# Fitting a helical minibinder to a bacterial HTH protein

How can a small protein cover a greasy patch while also satisfying the polar groups around it? That is the problem posed by this site on a bacterial HTH cro/C1-type domain-containing protein. The target's helices display nonpolar F11, L12, V21, F25, L29 and L32, alongside charged R7 and E31 and the amides of Q9, Q15, N68 and Q69.

Target sequence: MVKTKTRAQVFLEEQLKDEAVAESFRDGLEELRLAVKIAQLREKRGLSQTQLAARMHTSAPVISRLENQGRCNISTLKKVAEALNAVLEIDLIPKEDLKSVKS

Starting binder, 75 residues in three helices: MSLIEQLQEMLDLVYEMEEVITKKLPEKKEIVKKALKEIEEIINDPDFEENKEENLAELWRLFAIFYYFYELAQQ

Computed backbone of the complex, before any changes:
Amino acid sequence: MVKTKTRAQVFLEEQLKDEAVAESFRDGLEELRLAVKIAQLREKRGLSQTQLAARMHTSAPVISRLENQGRCNISTLKKVAEALNAVLEIDLIPKEDLKSVKS
Amino acid sequence: MSLIEQLQEMLDLVYEMEEVITKKLPEKKEIVKKALKEIEEIINDPDFEENKEENLAELWRLFAIFYYFYELAQQ
């Protein structure tokens, strides 16, 4: 990989030295992981965003936002899982019960 | 770097990243335009300082959207 950093990378690396910035940025990336998973499952089912929206009795903009930002209420997540024939599991794991991996 | 300078640099970068994302990933055009509007609304809110911590956190969460797709567009 070439080590030429973009202006965006240089800016971000400096800002990430602030722990509050790093936490907020990481939260954004974590939300996108859910969005990516939803999009992958929809594609695996051969559905367009419009077709998924129809199954959920909602609109395509709602699906687009979910797949690109990952923020929605639990009720919407349950409907997405049902429409994609997937199981939604939500868990709250105390940090002291996690195995010693920081990932 | 002052807060004002930080926000100005963030906004400049977001505009630059939006241009690259919409060129390389045109299917993301609408969502990044919407996210940009959200960033502009937060930065330009005259009451920004009243919820400064929350506003900054939201700005960095939104910035992550641009950075993620920007990096993807460059692959």
């Amino acid at each position: 990989m070439v080590k030429t950093k973009t202006r965006a990378q240089v800016f971000l690396e400096e800002q990430l030295k602030d722990e509050a910035v790093a936490e907020s940025f990481r939260d954004g990336l974590e939300e996108l992981r859910l969005a990516v998973k939803i999009a992958q499952l929809r594609e695996k089912r051969g559905l367009s965003q419009t077709q998924l929206a129809a199954r959920m009795h909602t609109s395509a903009p709602v699906i687009s936002r979910l797949e690109n930002q990952g923020r929605c209420n639990i009720s919407t997540l349950k409907k997405v899982a049902e429409a994609l024939n997937a199981v939604l599991e939500i868990d709250l794991i105390p940090k002291e019960d996690l195995k010693s991996v920081k990932s | 770097m002052s807060l004002i300078e930080q926000l100005q640099e963030m906004l400049d970068l977001v505009y630059e990243m939006e241009e690259v994302i919409t060129k390389k990933l045109p299917e993301k055009k609408e969502i990044v335009k919407k996210a940009l509007k959200e960033i502009e609304e937060i930065i330009n809110d005259p009451d920004f300082e009243e919820n400064k911590e929350e506003n900054l956190a939201e700005l960095w969460r939104l910035f992550a959207i641009f950075y993620y797709f920007y990096e993807l567009a460059q692959q």

Every structure and binding effect described here comes from computation, not from experiment. Each step makes substitutions in the binder and is compared with the parent sequence, meaning the best design so far.

## Step 1

Q: What happens with E9→K in helix 1 and F69→Y in helix 3?

A: Predicted affinity decreases sharply, and the variant cannot be placed reliably on the target. In the parent, E9 forms a salt bridge with target R7 and lies against target F11, while F69 touches target N68. Lysine would put like charges together, a plausible cause, but the tyrosine's added hydroxyl may also matter. The parent stays.

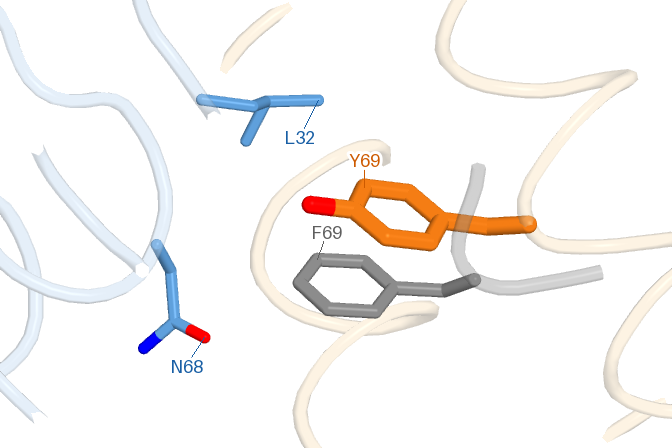
F69→Y near target L32 and N68, laid onto the parent's pose, with the old side chain gray, the new one orange and target residues blue. The close-ups each come from a single predicted structure, whose polar contacts are dashed; the text follows the consensus of the predictions, so the two can differ.

## Step 2

Q: How does E71→N, near the end of helix 3, fare?

A: It is predicted to be harmless. Glutamate hydrogen-bonds to target Q9, whereas the shorter asparagine holds no lasting contact. That bond seems to be worth little, perhaps because water can replace it. E71 is kept.

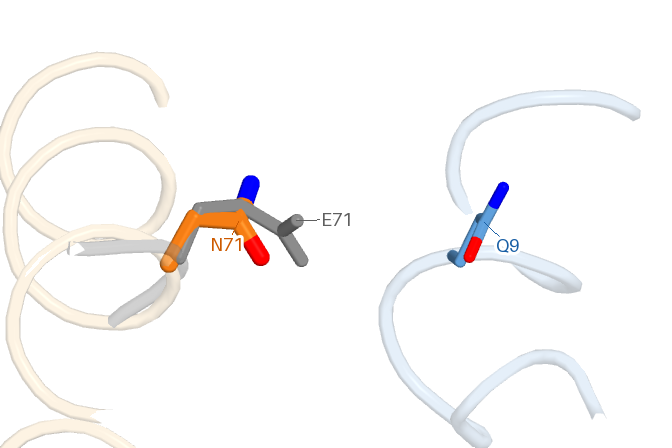
E71→N beside target Q9.

## Step 3

Q: What does A64→L in helix 3 do?

A: The variant is predicted to bind far more weakly, with no dependable binding mode. Alanine nestles against target F25, G28 and L29. Glycine has no side chain, so a partner helix can approach closely there, and leucine probably holds the two surfaces apart. Alanine remains.

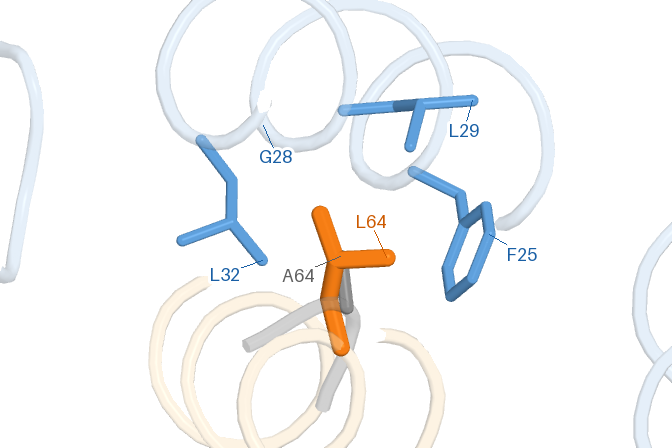
A64→L among target F25, G28, L29 and L32.

## Step 4

Q: What follows from W60→Y in helix 3?

A: Predicted affinity hardly moves. Tryptophan covers target F11, Q15, V21 and S24, while tyrosine reaches only Q15 and V21. Binder F63 picks up target L12, although binder Q6 and R61 each lose a nonpolar contact. The smaller ring appears to suffice, but the parent keeps W60.

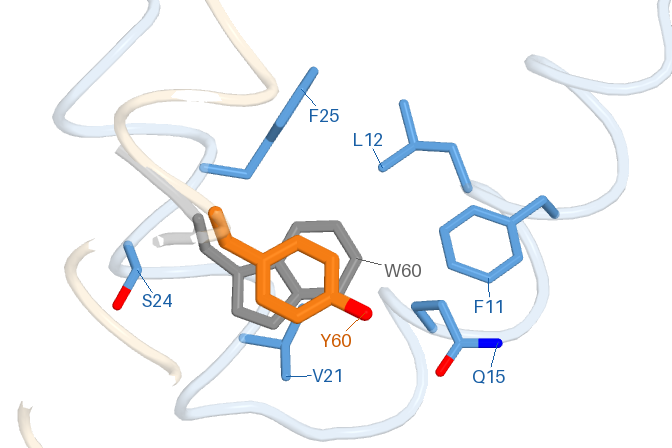
W60→Y with target F11, Q15, V21 and S24 nearby.

## Step 5

Q: What is the effect of I31→K in helix 2 together with A64→P in helix 3?

A: The pair comes out ahead in the prediction. Isoleucine rests against target R65, N68 and Q69. Lysine instead hydrogen-bonds to the backbone of target E67 and N68 and to the N68 side chain, which suits this polar surface. Proline keeps alanine's contacts with target F25, G28 and L29. It often disturbs helices, but its compact ring seems to fit here.

Elsewhere, binder F63 gains target L12, binder Y67 loses target F25, and binder R61 loses target G28. Neither substitution can be credited alone, and both enter the parent sequence.

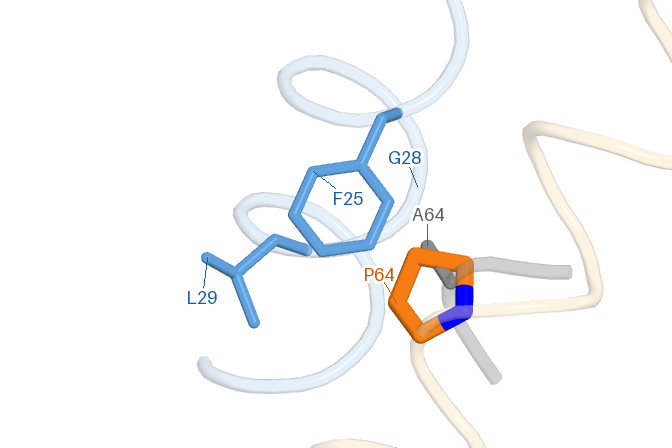
A64→P against target F25, G28 and L29.

## Step 6

Q: How do E9→I in helix 1 and P64→G in helix 3 perform?

A: They fall far behind in the prediction, and the complex becomes uncertain. Isoleucine cannot replace the glutamate's salt bridge to target R7. Glycine removes the carbons that meet target F25, G28 and L29, and it tends to loosen a helix. Either could be responsible, and neither is adopted.

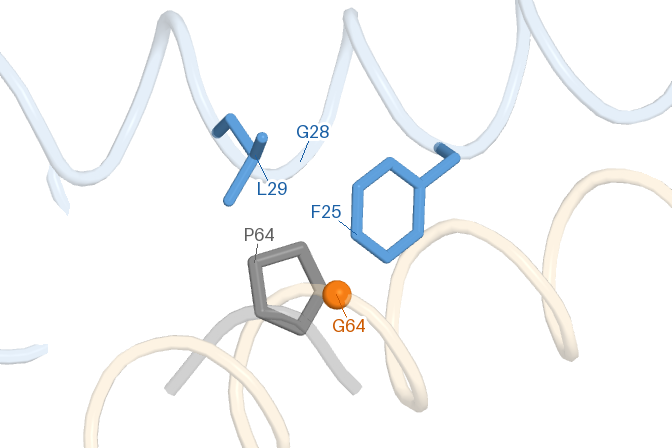
P64→G opposite target F25, G28 and L29.

## Step 7

Q: What about E9→L and M17→R, both in helix 1?

A: This combination is predicted to be very harmful, leaving no trustworthy placement. Leucine gives up the charge pairing with target R7. The parent's M17 only grazes target A8, and arginine there would bring positive charge near the same stretch. Replacing E9 has now accompanied three large predicted losses, but always with a second substitution, so its role is only suggested. The parent is unchanged.

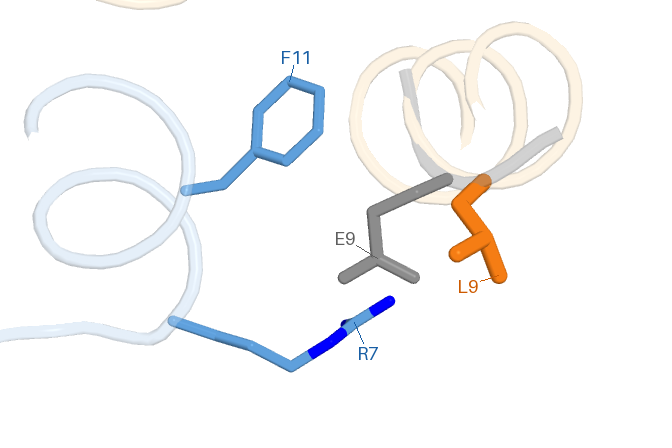
E9→L near target R7 and F11, laid onto the parent's pose.

## Step 8

Q: Does L13→I in helix 1 change anything?

A: The two sequences are about level by the score. Both isomers touch target R7, A8 and F11. Binder M17 and Y70 gain contacts with target A8 and T6, while binder E9 loses its salt bridge and binder K31 its bond to the target's N68 backbone. These shifts may cancel, and they caution against calling the E9 bridge indispensable. L13 stays.

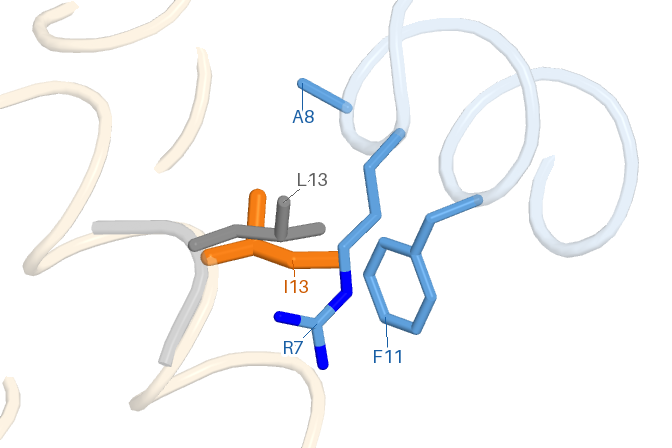
L13→I against target R7, A8 and F11.

## Step 9

Q: What results from Y67→M in helix 3?

A: Predicted affinity increases. The parent's tyrosine touches target A8, Q9 and L12. Methionine keeps all three and also reaches target F25, while binder M17 settles against target A8. A flexible nonpolar chain probably follows this surface better than a rigid ring does. M67 joins the parent sequence.

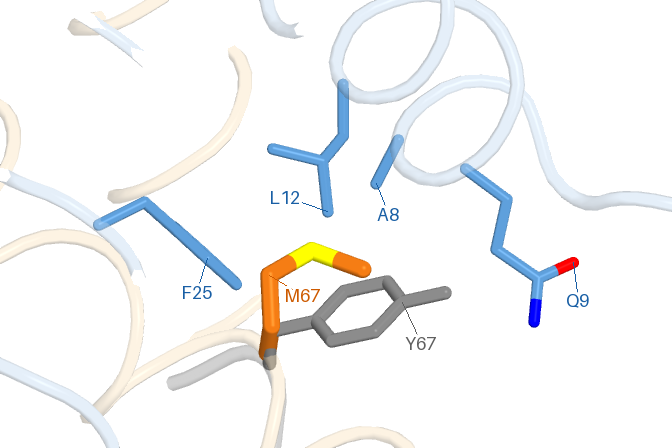
Y67→M among target A8, Q9, L12 and F25.

## Step 10

Q: How do D12→E in helix 1 and F63→W in helix 3 compare with the parent?

A: The variant is inferior by the score. The longer glutamate turns a marginal contact with target R7 into a salt bridge, and binder E38 gains a hydrogen bond to target Q69. Tryptophan touches target F11, L12 and F25, as phenylalanine does. However, binder M67 loses target F25, binder I65 loses target L32, and binder K31 loses the target's N68 backbone. The new polar contacts apparently do not make up for this, and the pair is dropped.

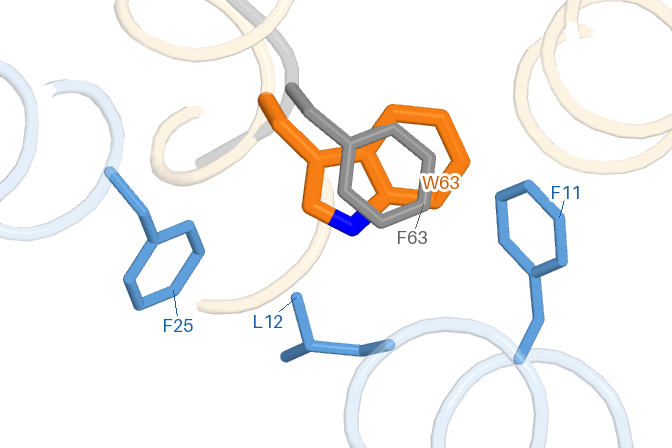
F63→W beside target F11, L12 and F25.

## Step 11

Q: What does F63→W do by itself?

A: It is predicted to weaken binding. Tryptophan keeps target F11 and F25 but loses L12. Binder W60 takes up target L12 and binder M1 meets target F11, yet binder M67 and I65 again lose target F25 and L32. The larger ring likely disturbs its neighbours' fit, which could account for step 10 as well. F63 is retained.

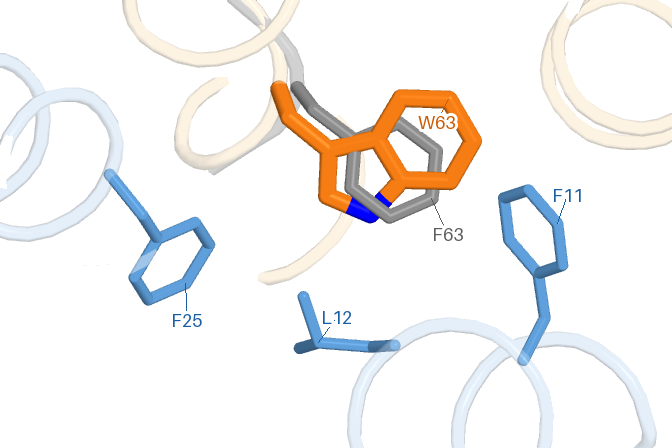
F63→W with target F11, L12 and F25.

## Step 12

Q: What comes of the charge reversal E30→K in helix 2?

A: The prediction is essentially unchanged. Neither side chain makes a persistent contact with the target, so charge here seems to matter little. The parent keeps E30.

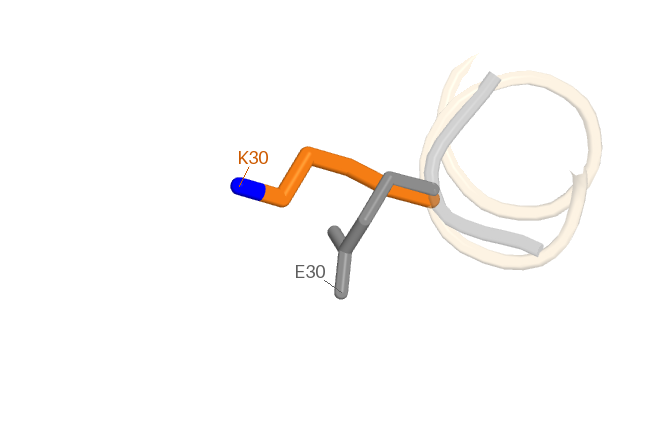
E30→K, with no target residue close enough to draw.

## Step 13

Q: How do L13→M in helix 1 and Y68→R in helix 3 fare?

A: Predicted affinity drops steeply. Methionine still meets target R7, A8 and F11, and arginine, like tyrosine, touches target L32. But binder I65 and F69 both lose target L32, and binder K31 loses its bond to the target's N68 backbone. A charged group may be a poor cover for that leucine, though methionine's share of the loss is unknown. Both are discarded.

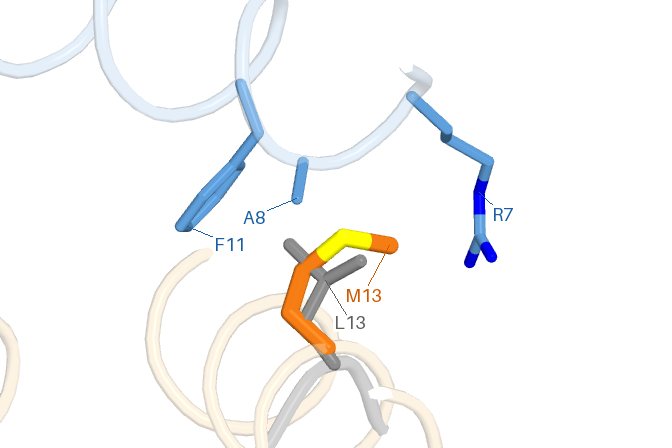
L13→M against target R7, A8 and F11.

## Step 14

Q: What is the effect of E71→H in helix 3?

A: It is predicted to be neutral. In this parent the glutamate merely brushes target Q9, and histidine finds no stable partner. As in step 2, the position seems to contribute little. E71 remains.

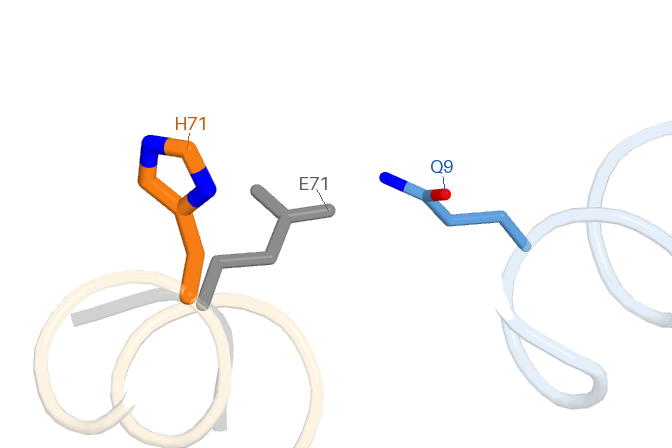
E71→H near target Q9.

## Step 15

Q: What happens when E30→K in helix 2 is paired with M67→Y in helix 3?

A: The variant comes out behind in the prediction. Position 30 stays clear of the target. Tyrosine keeps target A8, Q9 and L12 but misses F25, and binder M17 and I65 lose target A8 and L32. Since E30→K alone is neutral, undoing step 9 is the likely cause. The parent stands.

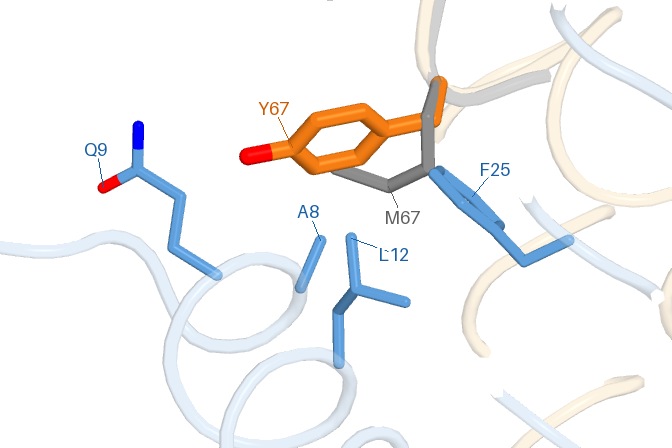
M67→Y among target A8, Q9, L12 and F25.

## Step 16

Q: How does K34→S in helix 2 perform alongside F63→W in helix 3?

A: The design is predicted to bind more weakly. Serine gives up lysine's faint contact with target Q69. Tryptophan touches target F11, L12 and F25, but binder M67 and I65 once more lose target F25 and L32. This matches tryptophan alone, so serine offers no evident rescue. Neither is carried forward.

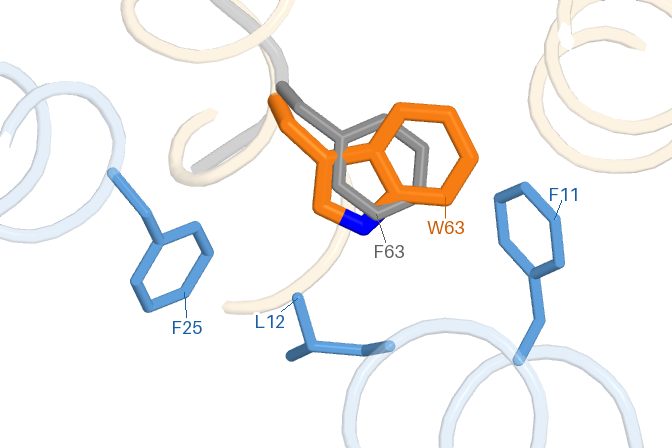
F63→W next to target F11, L12 and F25.

## Step 17

Q: What do L13→F in helix 1 and E38→L in helix 2 produce?

A: The result is far inferior by the score, and no convincing complex emerges. Leucine 13 sits against target R7, A8 and F11, where an aromatic ring may be too bulky. E38 makes only slight contact with target Q69, and leucine would place a nonpolar group by that amide. The two effects cannot be separated, and the parent is kept.

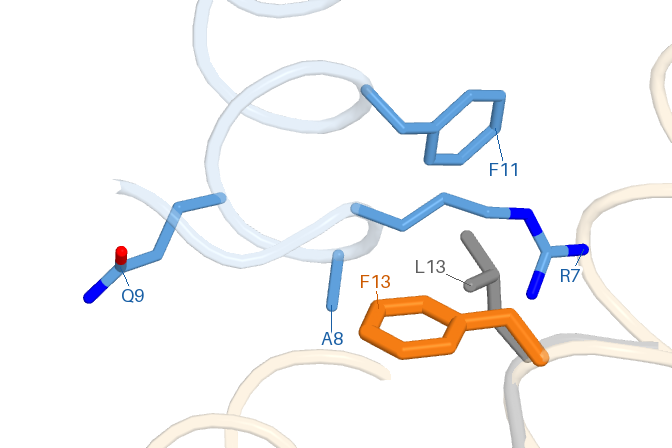
L13→F near target R7, A8, Q9 and F11, laid onto the parent's pose.

## What the target wants

The best design is the one from step 9, carrying I31→K, A64→P and Y67→M. It is predicted to bind more tightly than the starting binder, with a confidently modelled interface.

Final sequence: MSLIEQLQEMLDLVYEMEEVITKKLPEKKEKVKKALKEIEEIINDPDFEENKEENLAELWRLFPIFMYFYELAQQ

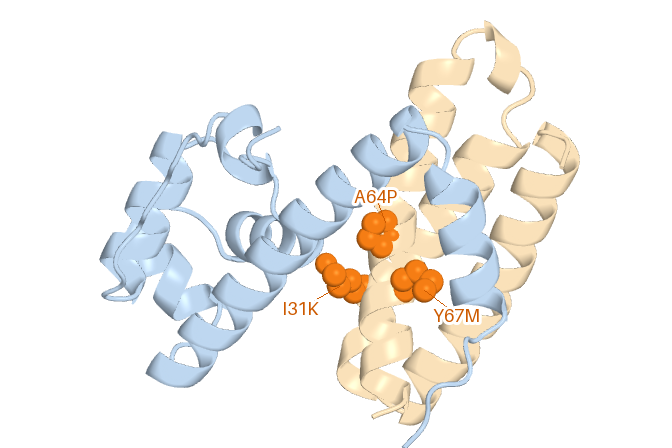
The final complex, with the target pale blue, the binder pale orange and the side chains that differ from the start as orange spheres.

The predictions favor a closely fitted nonpolar core on binder helix 3. Position 63 does better with phenylalanine than tryptophan against target F11, L12 and F25. Position 64 needs a compact residue, alanine or proline, opposite target G28. Position 67 prefers methionine to tyrosine, while position 60 accepts tryptophan or tyrosine. Binder I65, Y68 and F69 together cover target L32.

On helix 1, leucine or isoleucine at position 13 suits target R7, A8 and F11. Around the core, the best model pairs binder E9 and E16 with target R7, binder E58 with target R71, and binder R61 with target E31. Binder K31 hydrogen-bonds to target N68, though its predicted benefit is seen only together with P64. Binder positions 30 and 71 tolerate the changes tried.

Extra bulk at binder positions 63 and 64 is the clearest thing to avoid. On the weaker evidence of paired substitutions, the predictions also discourage replacing E9, or placing glycine at 64, arginine at 68 or phenylalanine at 13.